# Designing a minibinder for a diatom BolA-like protein

The surface covered on the target, a BolA-like protein from Bacillariophyta, ran from a helix across a loop to the edge of a sheet, mixing hydrophobic and charged side chains. The binder was an 89-residue helical miniprotein. Nothing was tested at the bench: all structures and effects on binding were computed.

Target sequence: MSEVADQVKQVCETNFAPVEFVECIDESDGCGAKLRLTIASDVFDKVPLIQRHRKVQKILNEAGLGMDQIHAITIKAWTIEQYRKKQAA

Starting binder: NDANLPVGSPEYKRKAAAARREVARVLRRLMRLFNKNVKRLSPQWQREVRALIREMQAALAAPGVLLADFKFYINAGRSFLEPIRDELA

The two are predicted to dock like this:
Amino acid sequence: MSEVADQVKQVCETNFAPVEFVECIDESDGCGAKLRLTIASDVFDKVPLIQRHRKVQKILNEAGLGMDQIHAITIKAWTIEQYRKKQAA
Amino acid sequence: NDANLPVGSPEYKRKAAAARREVARVLRRLMRLFNKNVKRLSPQWQREVRALIREMQAALAAPGVLLADFKFYINAGRSFLEPIRDELA
């Protein structure tokens, strides 16, 4: 289990509250170099997708979990409605 | 840790050049997927993908783009591929 992935999850749970779902998966054998992040939150309502990514990456940078620490991060930043549609499909 | 690399150092320049090449690679993949499928995407998704493509193209054409900005576009571009595939499924 990746300490970096857990830190990313916790930071996102705090900064995008209230969240319906947050998951961060380490795809790099636990070293934290390659992550997959999903966030479902109403914070993203009416926010363009590029700006959702900017918000997420800014918050991670401020927490010391930026692109200097994480080589690759794939971000799914969904509204709760979008997340629920994916779960129903 | 790339945060400690002096801008303009040989190592920074090598990393920035590699990141720029990766932005170009990701952009080509994104454009190919988008162009093949544009008519099946909602107007909102078309606008969002075109906006990212325009920003990535501008970054590749501009002088003095920082390594951190190239890294943002790599991750944003990779992250957009997943929602496009999901929208088409």

Binder helix 2 lay against target L49 and I50, while helix 3 ran past target H53, R54 and M67 to the strand bearing I73 to K76. Every substitution below was in the binder, and each mutant was built from and compared with the current lead, initially the starting design.

## 1. N1A and L52F

N1 had grazed target D68 and Q69, and L52 had rested on target I50. Predicted binding was reduced. A1 still brushed D68 and F52 still met I50, so the contacts did little to explain the drop.

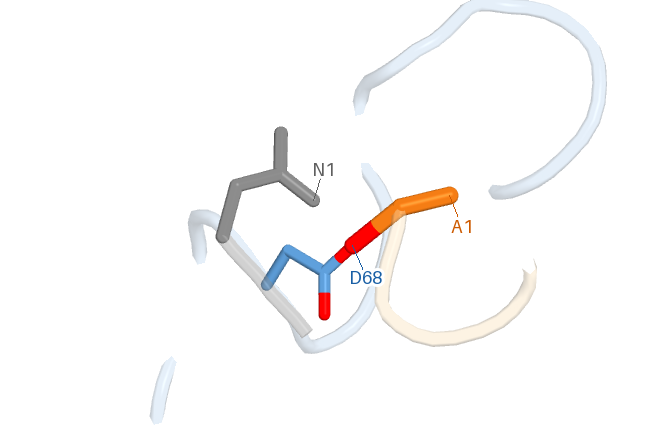
N1A near target D68, with the old binder laid onto the new pose; in close-ups, old side chains are gray, new ones orange and target residues blue. Each close-up shows one of several predicted models, with close polar atoms joined by dashes; a bond that most other predictions lack is treated as absent in the text.

## 2. Y73M and D86M

Both sat at the fringe of helix 3, Y73 near target R54 and D86 near target K76 and K86. The mutant was less likely to bind, by the model. The methionines made only glancing contacts, and removing an acid beside two lysines may have cost some attraction.

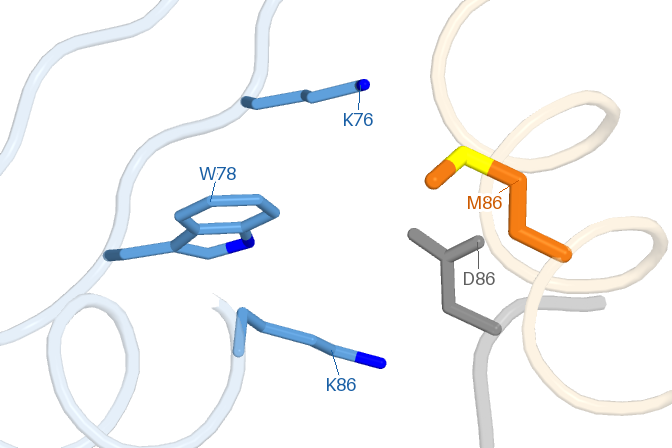
D86M with target K76, W78 and K86.

## 3. A3F, F72Y and F80R

A3 had made a backbone hydrogen bond to target D68. F72 had nestled among target I50, H53, R54 and Q57, and F80 against target L49 and H53. Predicted binding was greatly reduced, and the model could not place the binder reliably. Adding polar groups at two hydrophobic contacts was a plausible cause.

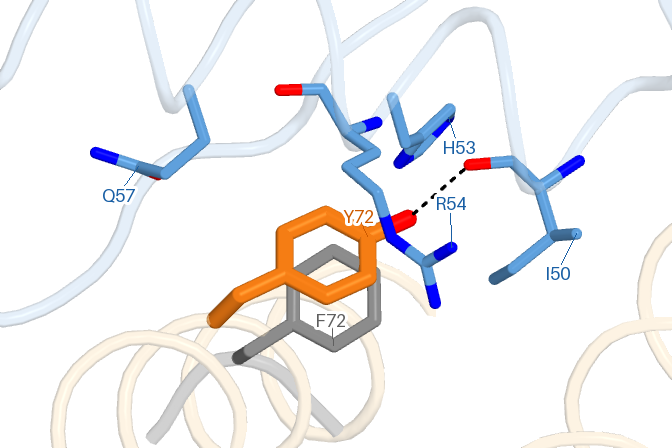
F72Y with target I50, H53, R54 and Q57.

## 4. E48Q, E55R and F80Q

E48 had hydrogen-bonded to the backbone of target L49, E55 had formed a salt bridge with target R54, and F80 had covered target L49 and H53. By the model, binding became far less likely, with no dependable arrangement of the chains. R55 may have repelled R54, although the other substitutions could also have contributed.

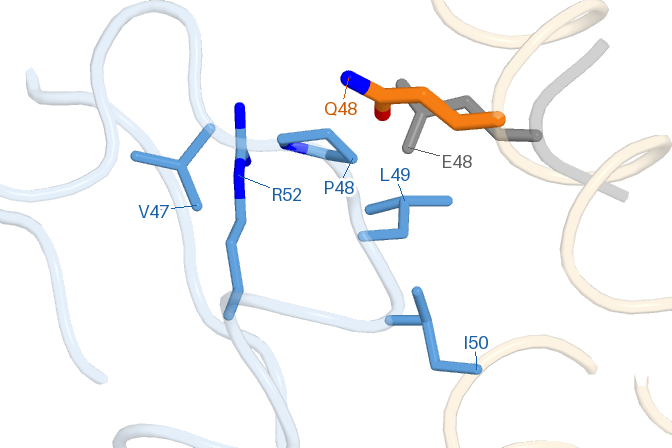
E48Q with target V47, P48, L49, I50 and R52.

## 5. A3P and Y73F

A3 had bonded through its backbone to target D68, and Y73 had skimmed target R54. Predicted binding was essentially unchanged. P3 lost steady contact and F73 stayed peripheral, suggesting that neither the loop's hydrogen bond nor the tyrosine hydroxyl mattered much in this design.

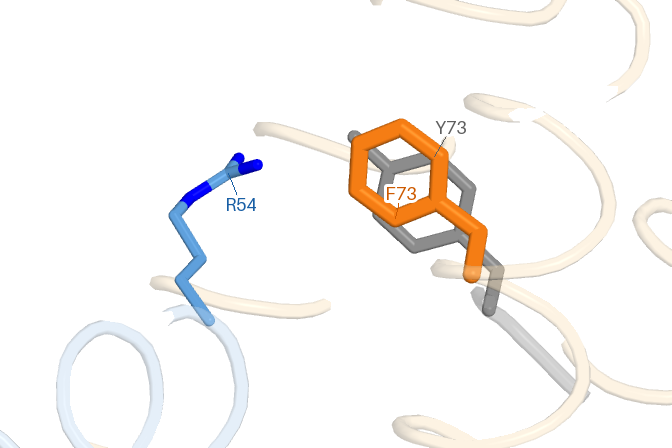
Y73F beside target R54.

## 6. R40K, E48D and A68N

R40 in helix 1 and A68 in helix 3 had made no lasting target contact, while E48 had touched target L49 and bonded to its backbone. Predicted binding improved, and this mutant became the current lead.

D48 kept both interactions, N68 reached target M67 as binder N75 left it, and K40 stayed clear. The shorter acid may have held the backbone bond with less flexibility, but its share of the gain was not isolated.

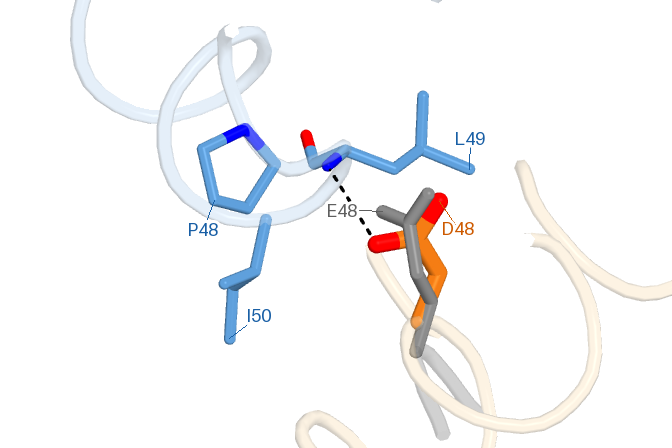
E48D with target P48, L49 and I50.

## 7. K71S and F72I

K71 had lain along target M67 and bonded to its backbone, and F72 had spanned target I50, H53, R54, Q57 and M67. The mutant was much less likely to bind, by the model. S71 made only faint contact and I72 retained just Q57. The smaller side chains apparently could not fill the middle of the site.

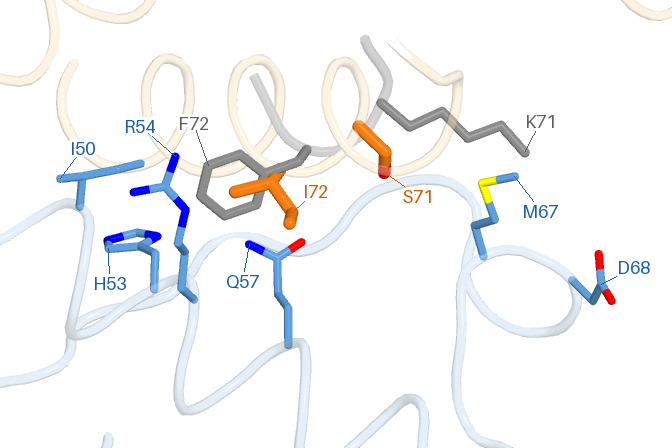
F72I and K71S with target I50, H53, R54, Q57, M67 and D68.

## 8. F72Y and E87H

F72 had occupied the middle of the site, and E87 had paired with target K86. Predicted binding was sharply reduced. Y72 touched target H53 and hydrogen-bonded to R54 but left I50, Q57 and M67, while H87 lost the salt bridge. New hydrogen bonds seemingly did not repay those losses.

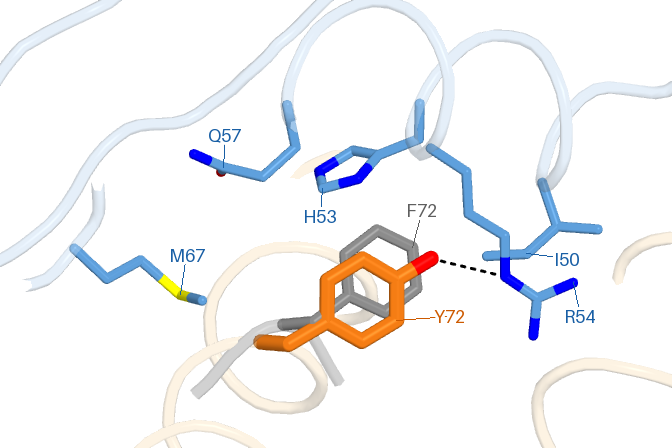
F72Y with target I50, H53, R54, Q57 and M67.

## 9. L52S and E55T

Both residues had leaned on target I50, with E55 also pairing with target R54. The model rated binding less likely. T55 kept I50 without the salt bridge, S52 hardly reached the target, and binder D48 lost its backbone bond. Shorter side chains probably loosened the seating of helix 2.

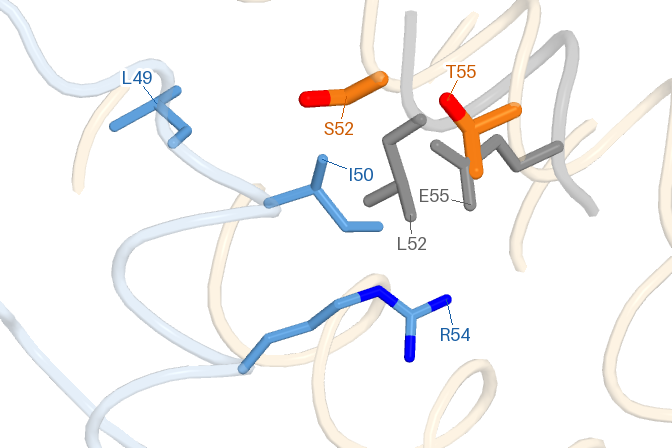
E55T and L52S with target L49, I50 and R54.

## 10. E55F, F72Y and F80Y

E55 had paired with target R54, while the phenylalanines had covered the patch around target H53. A large reduction in predicted binding followed. F55 lay on I50 and R54 without a charge, Y72 held only H53 and Q57, and Y80 added a bond to the L49 backbone. The lost salt bridge and narrower contact at 72 were likely contributors.

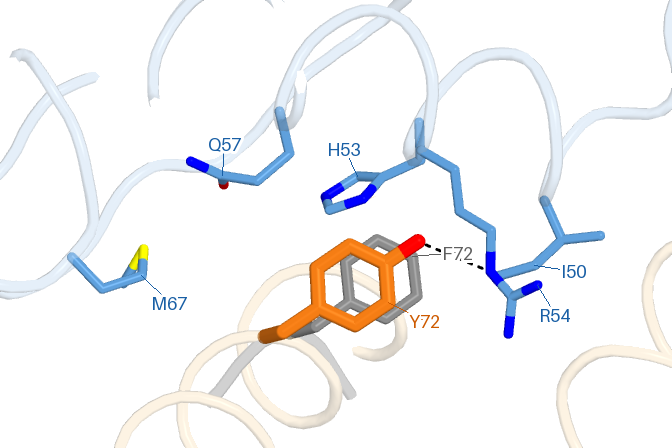
F72Y with target I50, H53, R54, Q57 and M67.

## 11. D2S, L52F and R78T

D2 had touched target D68, L52 had met target I50, and R78 had grazed target A72. This mutant was far less likely to bind, by the model. S2 and T78 made no steady contact. F52 stayed on I50, but binder E55, S79 and F80 each lost a contact, perhaps because the bulkier ring shifted the helices.

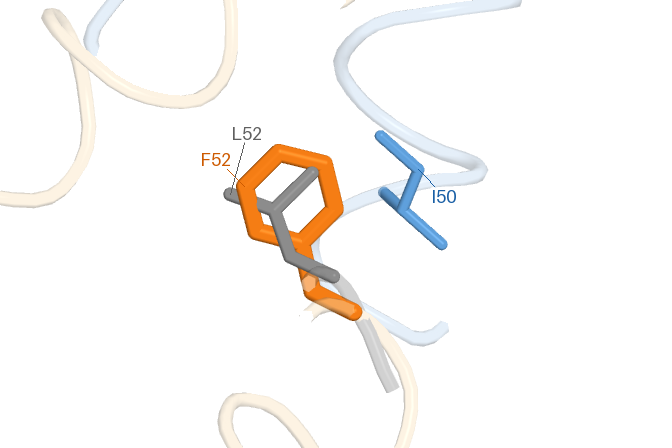
L52F beside target I50.

## 12. N68L and F80L

N68 had rested on target M67, and F80 on target L49 and H53. The model left predicted binding about unchanged. L68 kept M67, while L80 only brushed its partners. A ring at 80 thus seemed dispensable, at least with leucine at both positions.

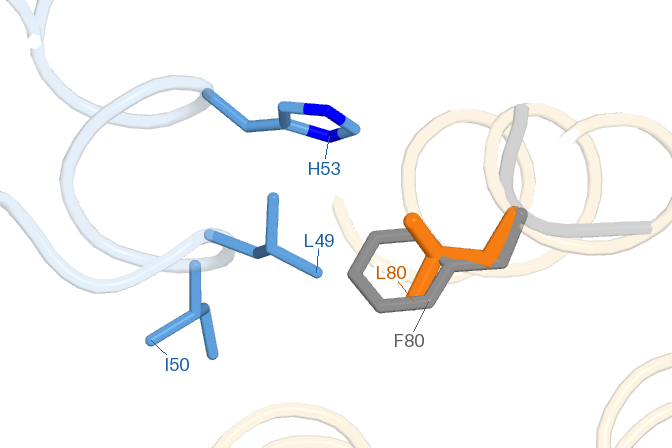
F80L with target L49, I50 and H53.

## 13. A3H, W45Q and D48F

A3 had touched target D68, while W45 and D48 had flanked target L49, D48 bonding to its backbone. Binding became much less likely, by the model. H3 was marginal and Q45 lost contact. F48 spread over L49, I50 and H53, but that apparently could not replace the hydrogen bond and the tryptophan.

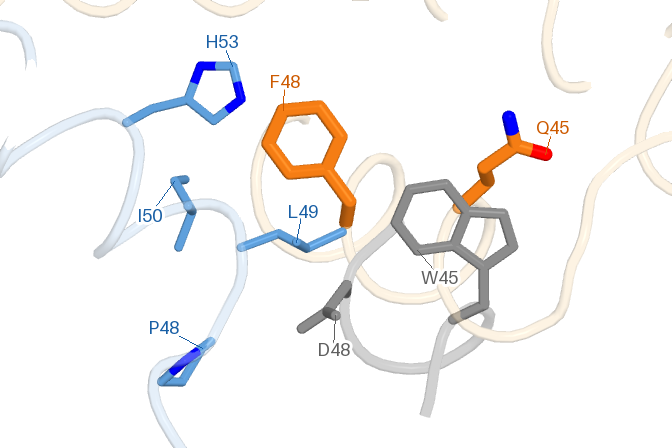
D48F and W45Q with target P48, L49, I50 and H53.

## 14. L52R and E55V

L52 and E55 had covered target I50, and E55 had paired with target R54. Predicted binding was heavily reduced, and no trustworthy complex emerged. Adding a positive charge and removing an acid probably suited neither the hydrophobic I50 nor the basic R54.

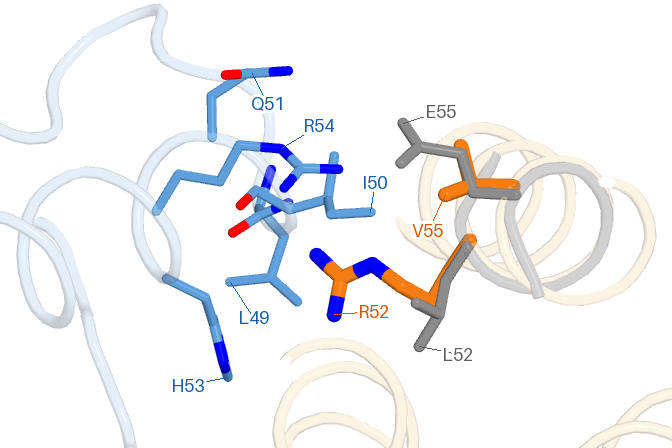
E55V and L52R with target L49, I50, Q51, H53 and R54, the mutant laid onto the earlier design's pose.

## 15. D48M, Y73F and A76V

D48 had hydrogen-bonded to the target L49 backbone, Y73 now did so to target R54, and A76 had skimmed target H53. The model found binding far less likely. Both bonds vanished, and V76 pressed on H53. Since Y73F had been tolerated earlier, albeit before its bond formed, suspicion fell more on the lost acid or crowding at 76.

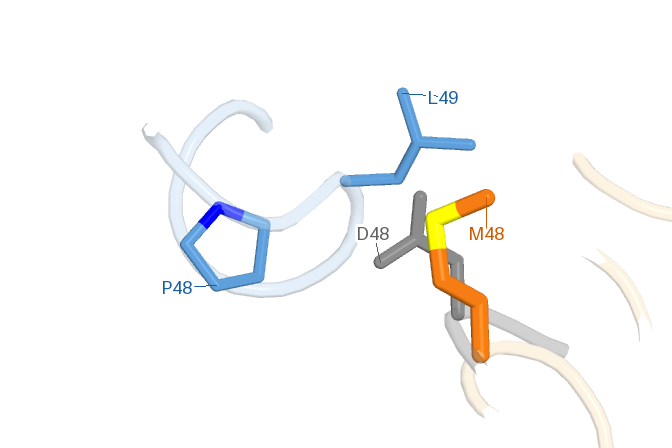
D48M with target P48 and L49.

## 16. F72Q and S79Y

F72 had bridged the target's helix and M67, while S79 had bonded to the backbone of target I75. Predicted binding was greatly reduced, leaving the binder's placement uncertain. Glutamine removed a broad hydrophobic face, and tyrosine may have been too large to sit against the strand.

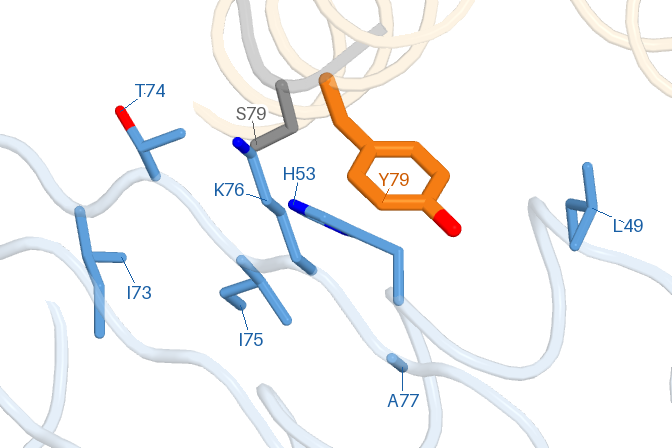
S79Y with target L49, H53, I73, T74, I75, K76 and A77.

## 17. D2N and P83E

D2 had lain against target D68, and P83, late in helix 3, had made no stable target contact. Predicted binding was greatly improved, and this mutant became the current lead.

E83 lay along target K76 and hydrogen-bonded to W78, while N2 only grazed D68. Glutamate probably complemented this basic edge, and removing proline may have steadied the helix. D2N also removed a like-charge pairing, so the credit could not be divided here.

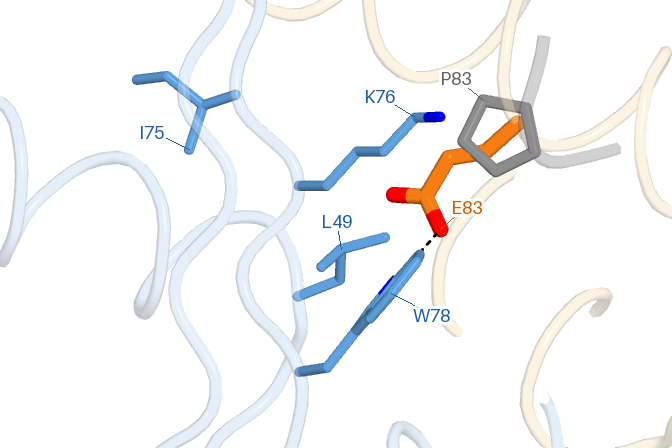
P83E with target L49, I75, K76 and W78.

## 18. A76Y and E82N

A76 had sat just off target I50 and H53, and E82 had formed a salt bridge with target R36. The mutant was far less likely to bind, by the model, and N82 lost that bridge. Y76 bonded to the target L49 and I50 backbone, but binder D48 lost its own bond and F72 left I50. The large ring probably displaced its neighbours.

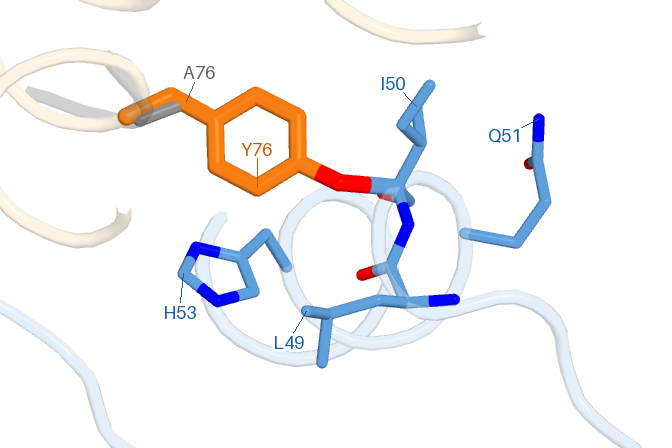
A76Y with target L49, I50, Q51 and H53.

## 19. N2D, N68S and E83D

N2 had grazed target D68, N68 had touched target M67, and E83 had engaged target K76 and W78. Predicted binding remained about the same. S68 only brushed M67, while D83 formed a salt bridge with K76 and touched W78. Restoring D2 brought no evident penalty, suggesting that position 83 drove the preceding gain and accepted either acid.

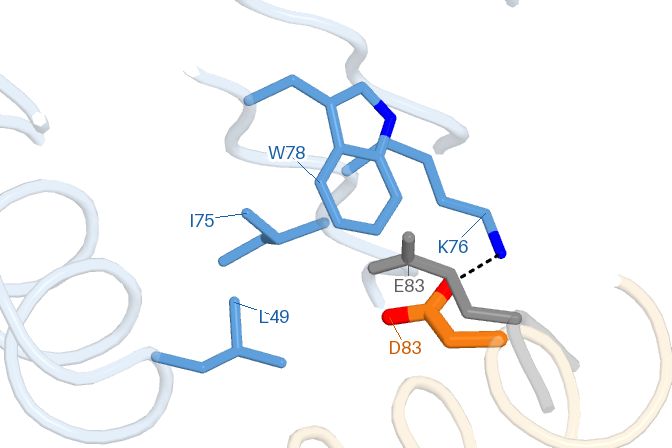
E83D with target L49, I75, K76 and W78.

## The final design

Mutant 17 was the best overall, carrying D2N, R40K, E48D, A68N and P83E. By the model, it was far more likely to bind than the starting design, and its interface was predicted with confidence.

Final binder: NNANLPVGSPEYKRKAAAARREVARVLRRLMRLFNKNVKKLSPQWQRDVRALIREMQAALAAPGVLLNDFKFYINAGRSFLEEIRDELA

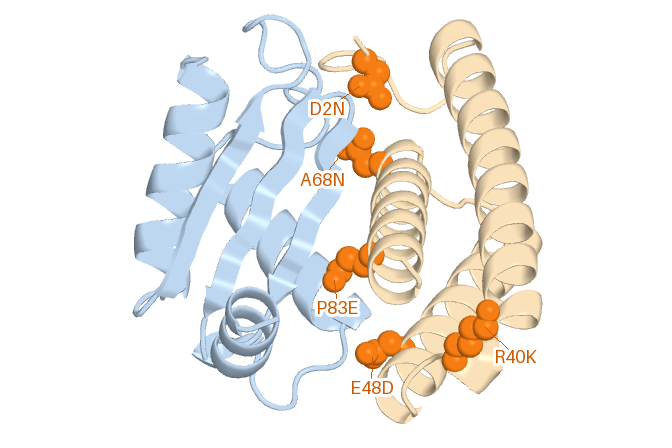
The final complex, with the target pale blue, the binder pale orange and side chains that differ from the start as orange spheres.

## What this target wants

Because substitutions were always combined, these preferences were inferred. The predictions favored a hydrophobic centre, with binder F72 spanning target I50 to M67, W45 on target L49, L52 on target I50, and phenylalanine or leucine at 80. They also favored small residues at binder 76 and 79, with serine bonding to the target I75 backbone.

Around that centre, the predictions favored acids on the binder: D48 at the target L49 backbone, E55 at R54, E82 at R36, either acid at 83 beside K76 and W78, and D86 and E87 near the target's lysines. Binder position 68 tolerated several side chains.

The features to avoid were those seen in mutants with reduced predicted binding: tyrosine, isoleucine or glutamine at 72, bulk at 52, 76 or 79, arginine at 52, 55 or 80, and loss of the acids at 48 and 55.